Designing an antibody Fv against a DUF222 domain-containing protein

An arginine projected from one of the target's helices, flanked by tryptophans and glutamates, so that charged and oily surfaces lay side by side. The target was a DUF222 domain-containing protein from Mycobacteriales, possibly a single domain of it, and the binder was an antibody Fv. Every structure and outcome described here was computed, and none was measured.

Target sequence: MKLDLALRELHRSETSLGRRFRRVGERHQADHDVFHLCADLAGWSDDHVRRITEAGTSHGVRLADSPPRIGQVMSSVRKMASVALGRRPEPGLLLLADLRSVYLHAAAVSVDWELLAQGAQAARDTDLLELATQCHPETLRQMEWANTMLKELAPQVLTS

Starting design: VH: QVQLVQSGAEVKKPGSSVKVSCKASGGSSYFTFDSWVRQAPGQGLEWMGRIVPRSGDTNYAQKFQGRVTITADKSTSTAYMELSSLRSEDTAVYYCARDDFDPRKPPANYGFDVWGQGTAVTVSS VL: DIQMTQSPSSLSASVGDRVTITCRASQSVYGLVSWYQQKPGKAPKLLIYAANNLQSGVPSRFSGSGSGTDFTLTITSLQPEDFATYYCQQDDNGRSTFGQGTKVEIK

Here is the predicted structure of the unmutated complex.
Amino acid sequence: MKLDLALRELHRSETSLGRRFRRVGERHQADHDVFHLCADLAGWSDDHVRRITEAGTSHGVRLADSPPRIGQVMSSVRKMASVALGRRPEPGLLLLADLRSVYLHAAAVSVDWELLAQGAQAARDTDLLELATQCHPETLRQMEWANTMLKELAPQVLTS
Amino acid sequence: QVQLVQSGAEVKKPGSSVKVSCKASGGSSYFTFDSWVRQAPGQGLEWMGRIVPRSGDTNYAQKFQGRVTITADKSTSTAYMELSSLRSEDTAVYYCARDDFDPRKPPANYGFDVWGQGTAVTVSS
Amino acid sequence: DIQMTQSPSSLSASVGDRVTITCRASQSVYGLVSWYQQKPGKAPKLLIYAANNLQSGVPSRFSGSGSGTDFTLTITSLQPEDFATYYCQQDDNGRSTFGQGTKVEIK
């Protein structure tokens, strides 16, 4: 029963992470490495969402897209207004903030995978345990990428 | 494919230091995590530490903390491992090994898919 | 550092046998377990990564499984070229540990 909650939270958090990666890529198009790599990493989260949805169906759990479309539209509008009102941030600082954001959200997804794995193991649910075993490593790679980029760029950006 | 070519065998006295190089050639890698692994005669593999060449970030096994220094020179595509205060039990073959992160290869790689040929280090009086 | 304990330390088997090697972590790990094959005088070769993913170019008779603390490498039909030493490896936040190895010998 409560494994349903873990699946729903994973569905929500992975959906959000994929959207965040894609937005970071779009915001930093002039950096070809960031643009293309964020698209690829977003694709990993998209695939995880698909797998979570399939696992939900197999376990009698219906999973809706999350977050709501209205929330996503309002978030995008709010971001555009924030940029205009807050003056355009220096590009290096904006990239650091975006990398921090995807790192923290990927870490939250990683915790959600751990919660699912621990619950699945206790329930002897081999299908859900397998799902976590296959997806969690990719979330950890998303975190490692973001952390590495932060460590590479922060000295240059913060001391200039 | 990327190849890792290490520096040649060395014979050292106890208390000295050794610095082994590992040069990458023959391809391109986007993100890598370069580890050093040693193997004493007749023994198993022992992870010593790693560097992320792009950021310079390092992690060391607790056993080697304080004696090992791993560095990388991106301009020459070369990593270095220096082990100080050598003892006879440091006699081993030292490998460099690369985890080549490529997000376009599903599923995501983990593990050392490229290894150097190994460098024999002998510590004797 | 997380310890990885392999079992058995050695085994004897015949061509065609099914071989199972296990690895236990001292604490739960997130499927960041890899398996390597090493022949005498050579560098190790990656077989399996992230618990159950077959490395490119590795024969399908090799498979990996496991989660949490318990991980397994299986060879479903042992071939003459499979007589070697096998190692598991875990990665946790950029720090890694190898198991002590399992030697697979011809009977």

Binder residues carry H: for the heavy chain or L: for the light chain, numbered sequentially along each chain rather than by an antibody scheme. Unprefixed residues belong to the target.

In the starting model, CDR-H3 surrounded that arginine, R141, and reached across to L37, L41 and W44. CDR-H1 covered W145 and T148, CDR-H2 paired its charges with E144, K151 and E152, and CDR-L1 lay near P137 and L140. Each mutant was compared with the incumbent, the best design up to that point, beginning with the starting design.

H:R104->Y, in CDR-H3, was expected to reduce affinity sharply. The arginine had rested against D40, whereas the mutant could not be placed on the target with confidence. A flexible, positive side chain may suit this acidic neighbourhood better than a bulky ring, but without a reliable model that remained a guess. The arginine stayed.

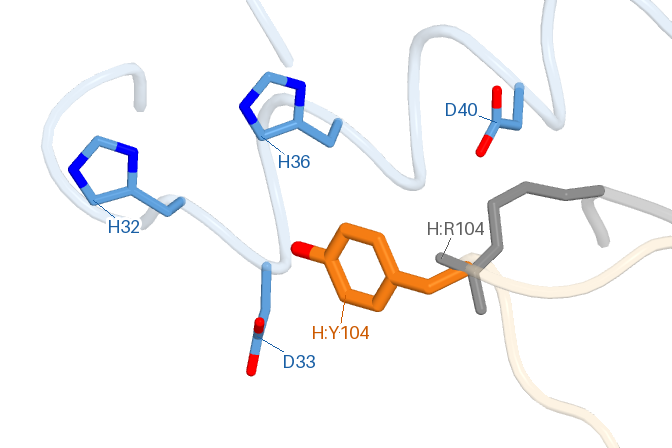
H:R104->Y near H32, D33, H36 and D40, with the mutant laid onto the earlier pose, the old side chain gray, the new one orange and target residues blue. Only one of the repeated predictions is pictured each time, with dashes for its possible hydrogen bonds; a bond that most other predictions lack is treated as absent in the text.

H:P106->R, in the same loop, was expected to enhance affinity, and this mutant became the incumbent. The proline had made no consistent contact. The arginine lay against W44 and formed salt bridges with D47 and E138. Its long stem and positive tip suited an aromatic surface bordered by acids, which apparently outweighed the nearby positive charge of R51.

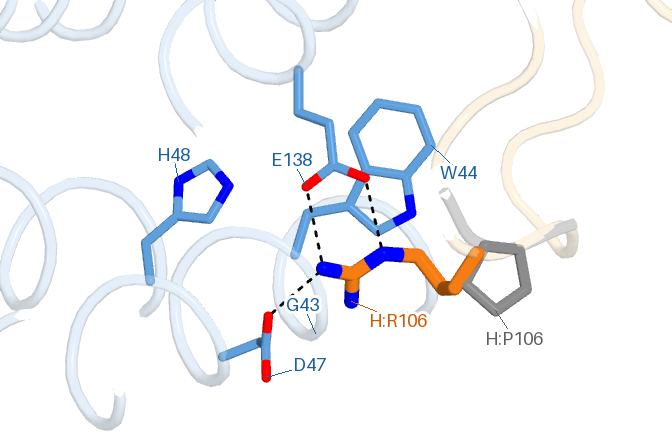
H:P106->R with G43, W44, D47, H48 and E138.

H:P103->K, also in CDR-H3, was expected to hurt binding badly and was discarded. The proline had nestled among L37, L41 and W44, with a backbone hydrogen bond to W44. The lysine made no lasting contact, and H:Y110 lost its hydrogen bond to the backbone of P137. A charged tip was probably a poor fit for this oily patch.

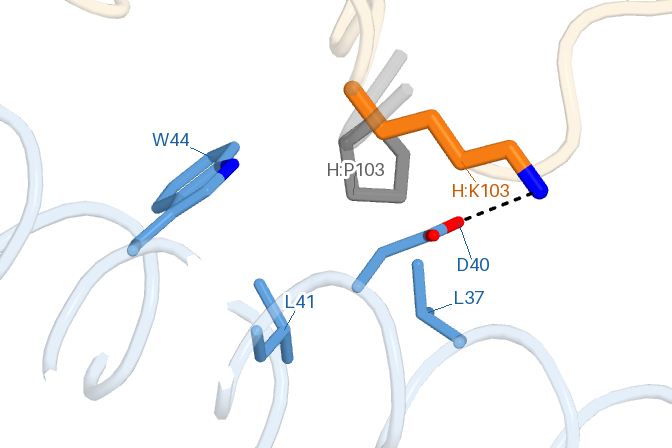
H:P103->K with L37, D40, L41 and W44.

With H:D100->Y, no real change in affinity was expected, and the incumbent stood. This CDR-H3 aspartate had not engaged the target, and the tyrosine only grazed R141. Elsewhere, H:S55 gained contact with K151 while H:P103 lost contact with W44. The ring seemed to find little surface to cover.

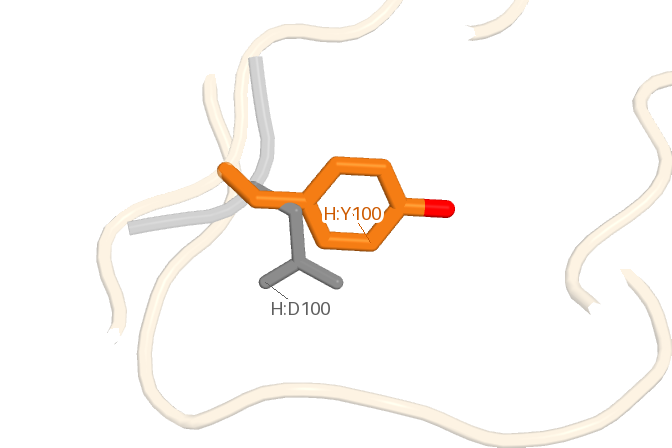
H:D100->Y, with no target residue close enough to be drawn.

In CDR-H1, H:Y30->S was expected neither to help nor to hurt, and it was not kept. The tyrosine had leaned on L37, while the much smaller serine merely brushed D33. That ring contact evidently contributed little in this design.

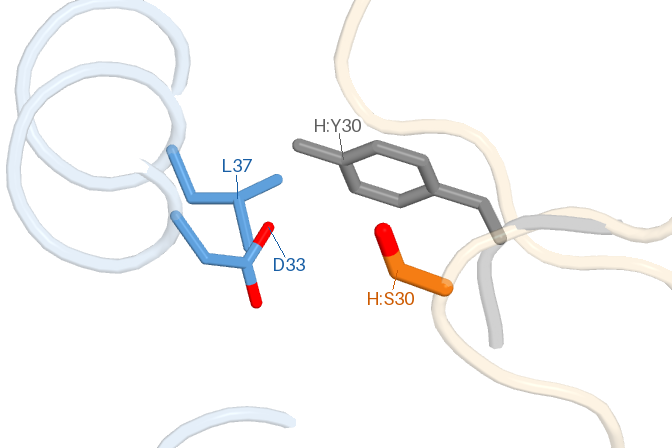
H:Y30->S with D33 and L37.

L:Y30->F, in CDR-L1, left expected affinity about the same, so the tyrosine remained. It had touched E114, H136 and L140, of which the phenylalanine retained only E114. Meanwhile L:A50 met P137 and H:S55 met K151. The hydroxyl appeared dispensable, perhaps because these gains offset the losses.

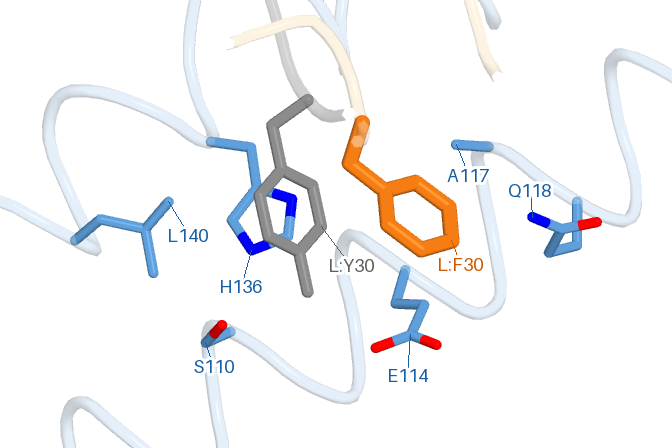
L:Y30->F with S110, E114, A117, Q118, H136 and L140.

H:S55->N, in CDR-H2, was expected to make little difference and was set aside. The serine had skimmed T148, K151 and E152. The longer asparagine sat more firmly against K151 and E152, and L:A50 again reached P137. Closer contact with flexible, charged side chains may be worth little without a new hydrogen bond or salt bridge.

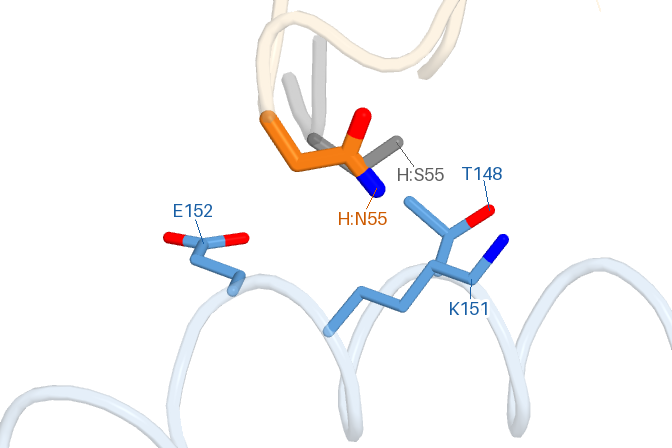
H:S55->N with T148, K151 and E152.

Affinity was expected to hold level with L:R95->I, in CDR-L3, and the incumbent was retained. Neither residue engaged the target consistently, which probably explains why exchanging a charge for a branched hydrocarbon mattered so little.

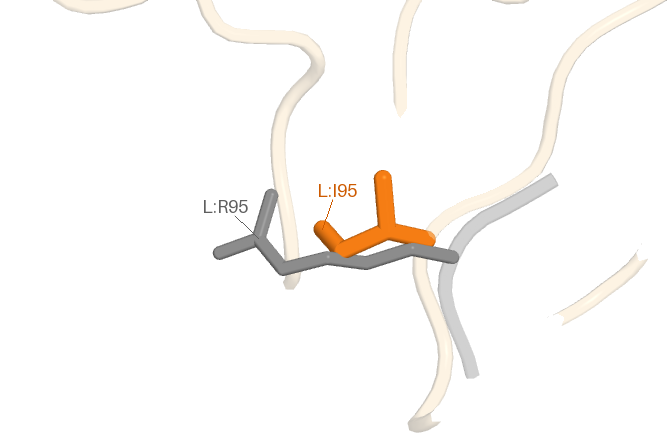
L:R95->I, with no target residue within drawing range.

H:P103->M was expected to leave affinity essentially unchanged and was not adopted. Methionine preserved the proline's contacts with L37 and L41 and the backbone hydrogen bond to W44, while trading its packing from W44 to W145. Methionine and lysine are similar in length, so their contrast suggested that this position needed nonpolar character more than proline's ring.

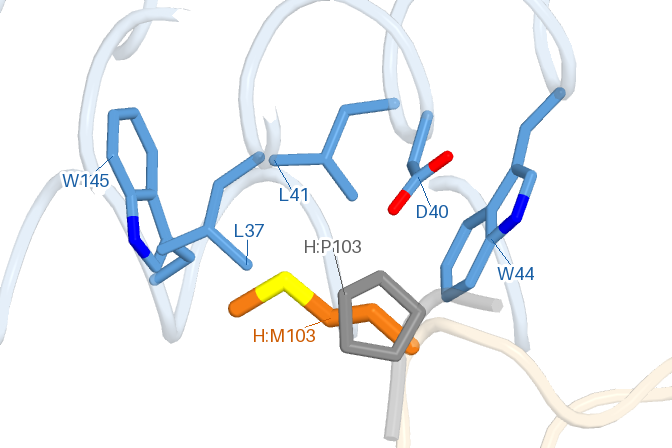
H:P103->M with L37, D40, L41, W44 and W145.

H:F31->I, in CDR-H1, was expected to help binding and joined H:P106->R in a new incumbent. Isoleucine covered W145 and T148, as phenylalanine had. Its neighbour H:Y30 now lay against W145 and hydrogen-bonded to it, and H:S55 reached K151, although H:P103 lost both its packing and its hydrogen bond with W44. The smaller side chain may have preserved the oily contact while making room for the tyrosine.

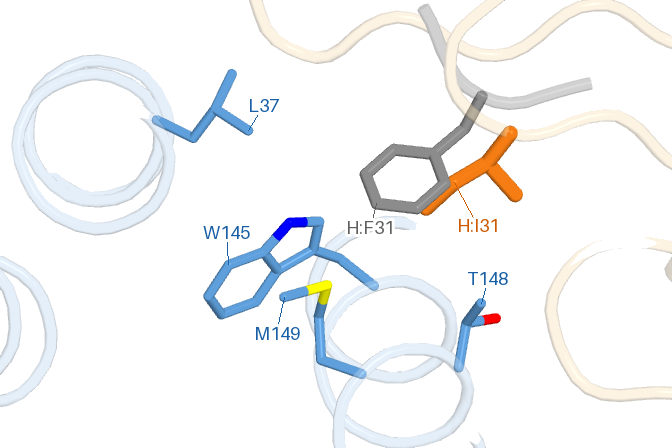
H:F31->I with L37, W145, T148 and M149.

H:D99->Q, in CDR-H3, was expected to reduce affinity and was dropped. The aspartate had formed a salt bridge with R141, which the neutral glutamine scarcely reached. Other contacts shifted too: H:Y30 lost its hydrogen bond to W145 and H:A108 left W44, while H:P103 regained its backbone bond to W44. Losing the charge pair was the likeliest cause.

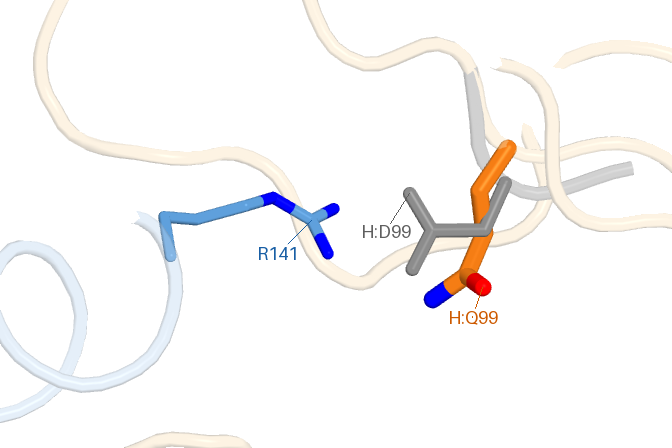
H:D99->Q with R141.

For L:G31->N, in CDR-L1, the expected effect on binding was negligible, and the glycine stayed. Asparagine reached T133, where glycine had offered no regular contact. Across the interface, H:F33 gained R141, but H:Y30 let go of W145, H:P103 left L41, and H:R50 drew near the like charge of R141. Gains and losses may have cancelled.

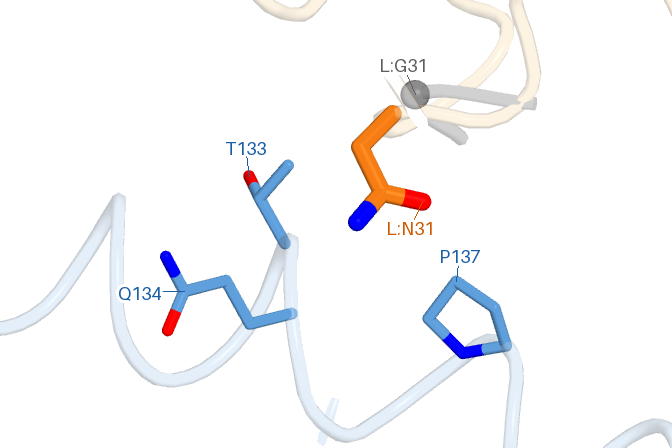
L:G31->N with T133, Q134 and P137, the old binder laid onto the new pose.

L:D92->Y, in CDR-L3, was not expected to shift affinity appreciably and was passed over. Neither side chain settled against the target. H:F33 gained R141 and L:S67 gained T133, while L:S28 lost a hydrogen bond to Q118 and L:Y30 moved off L140. As at L:R95, a substantial change in chemistry seemed to matter little outside the contact surface.

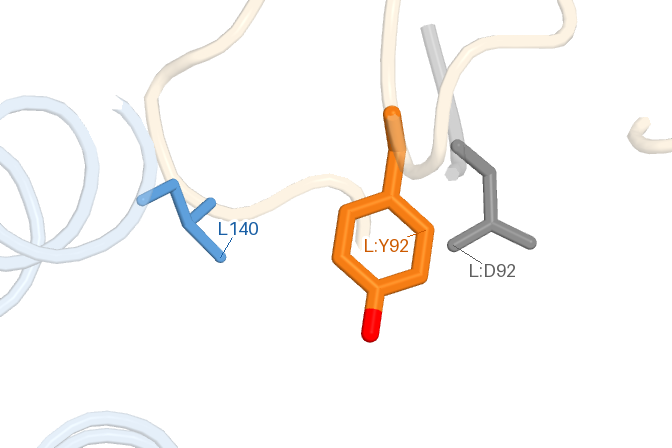
L:D92->Y with L140.

H:D99->E was expected to bind about as well as the incumbent, which kept its place. Glutamate maintained the salt bridge with R141, amid small rearrangements that included a hydrogen bond from H:D57 to N147 and the loss of L:L32's contact with L140. Glutamate and glutamine are nearly the same shape, so comparing them pointed to negative charge, rather than exact length, as the requirement here.

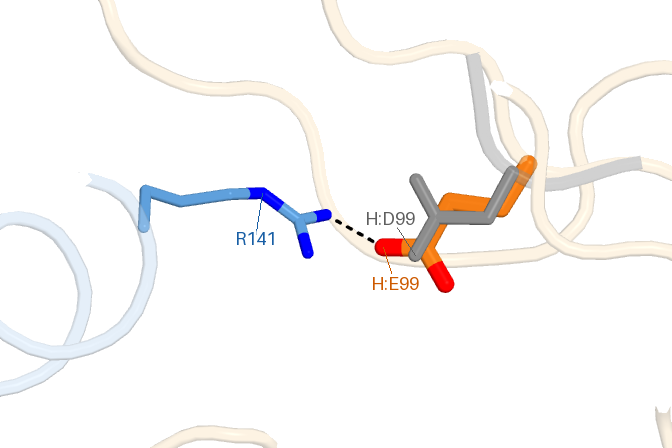
H:D99->E with R141.

L:N52->S, in CDR-L2, brought no expected gain or loss of affinity and was not carried forward. The asparagine had hydrogen-bonded to E130, and the shorter serine fell out of contact. L:S28 also lost its bond to Q118, while L:S67 picked up T133. Such outlying hydrogen bonds may add little because water can satisfy the same groups.

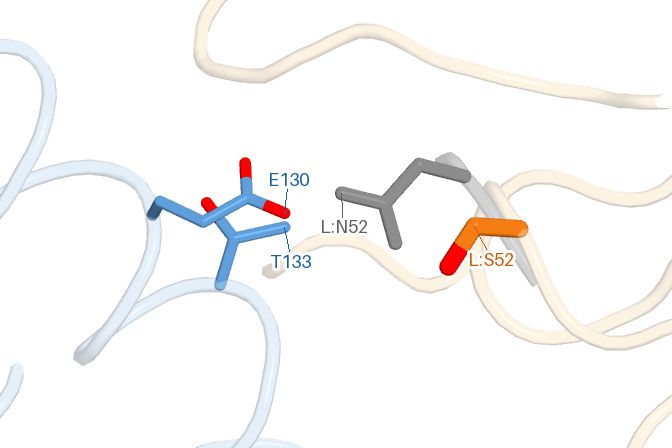
L:N52->S with E130 and T133.

H:F101->Q, in CDR-H3, was expected to reduce affinity severely and was rejected. The phenylalanine had spanned W44, R141 and W145. Glutamine still touched R141 and hydrogen-bonded to it, as did the backbone of H:D102, but it abandoned both tryptophans. The H:D99 salt bridge vanished, along with H:A108's contact with W44 and H:Y110's with R141. The ring probably both filled the space between the tryptophans and held the loop in position, roles that new hydrogen bonds could not replace.

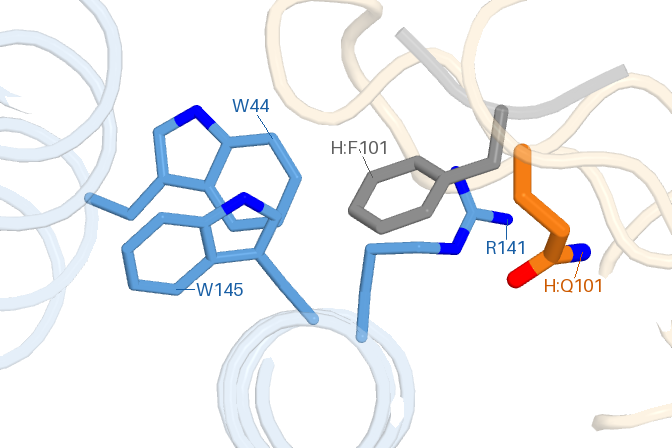
H:F101->Q with W44, R141 and W145.

The best design overall carried H:P106->R + H:F31->I. It was expected to bind far better than the starting design, and its interface was modelled with confidence.

Final design: VH: QVQLVQSGAEVKKPGSSVKVSCKASGGSSYITFDSWVRQAPGQGLEWMGRIVPRSGDTNYAQKFQGRVTITADKSTSTAYMELSSLRSEDTAVYYCARDDFDPRKRPANYGFDVWGQGTAVTVSS VL: DIQMTQSPSSLSASVGDRVTITCRASQSVYGLVSWYQQKPGKAPKLLIYAANNLQSGVPSRFSGSGSGTDFTLTITSLQPEDFATYYCQQDDNGRSTFGQGTKVEIK

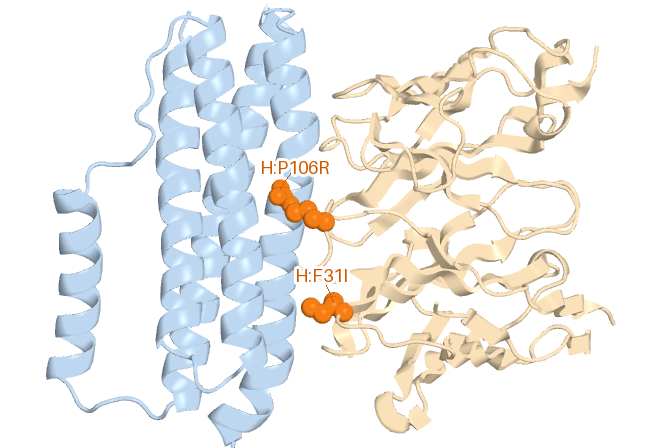
The whole final complex, with the target pale blue, the binder pale orange and the side chains that differ from the start as orange spheres.

The predictions favored a binder whose CDR-H3 gripped the surface around W44, R141 and W145. That meant an aromatic ring at H:101, an acid of either length at H:99 facing R141, and a nonpolar residue, proline or methionine, at H:103 against L37 and L41. Arginine was preferred at H:106, where it reached D47 and E138, and at H:104, though the reason there was less clear. At H:31, isoleucine suited W145 and T148 better than the larger phenylalanine. The salt bridges from H:R54 to E152 and H:D57 to K151, and the contacts of H:Y110, were present in the final model but never tested directly.

The replacements to avoid, by these predictions, were a polar amide at H:101, a neutral one at H:99, a positive charge at H:103 and tyrosine at H:104. Those tried in the light chain and at H:30, H:55 and H:100 were tolerated but offered no expected benefit.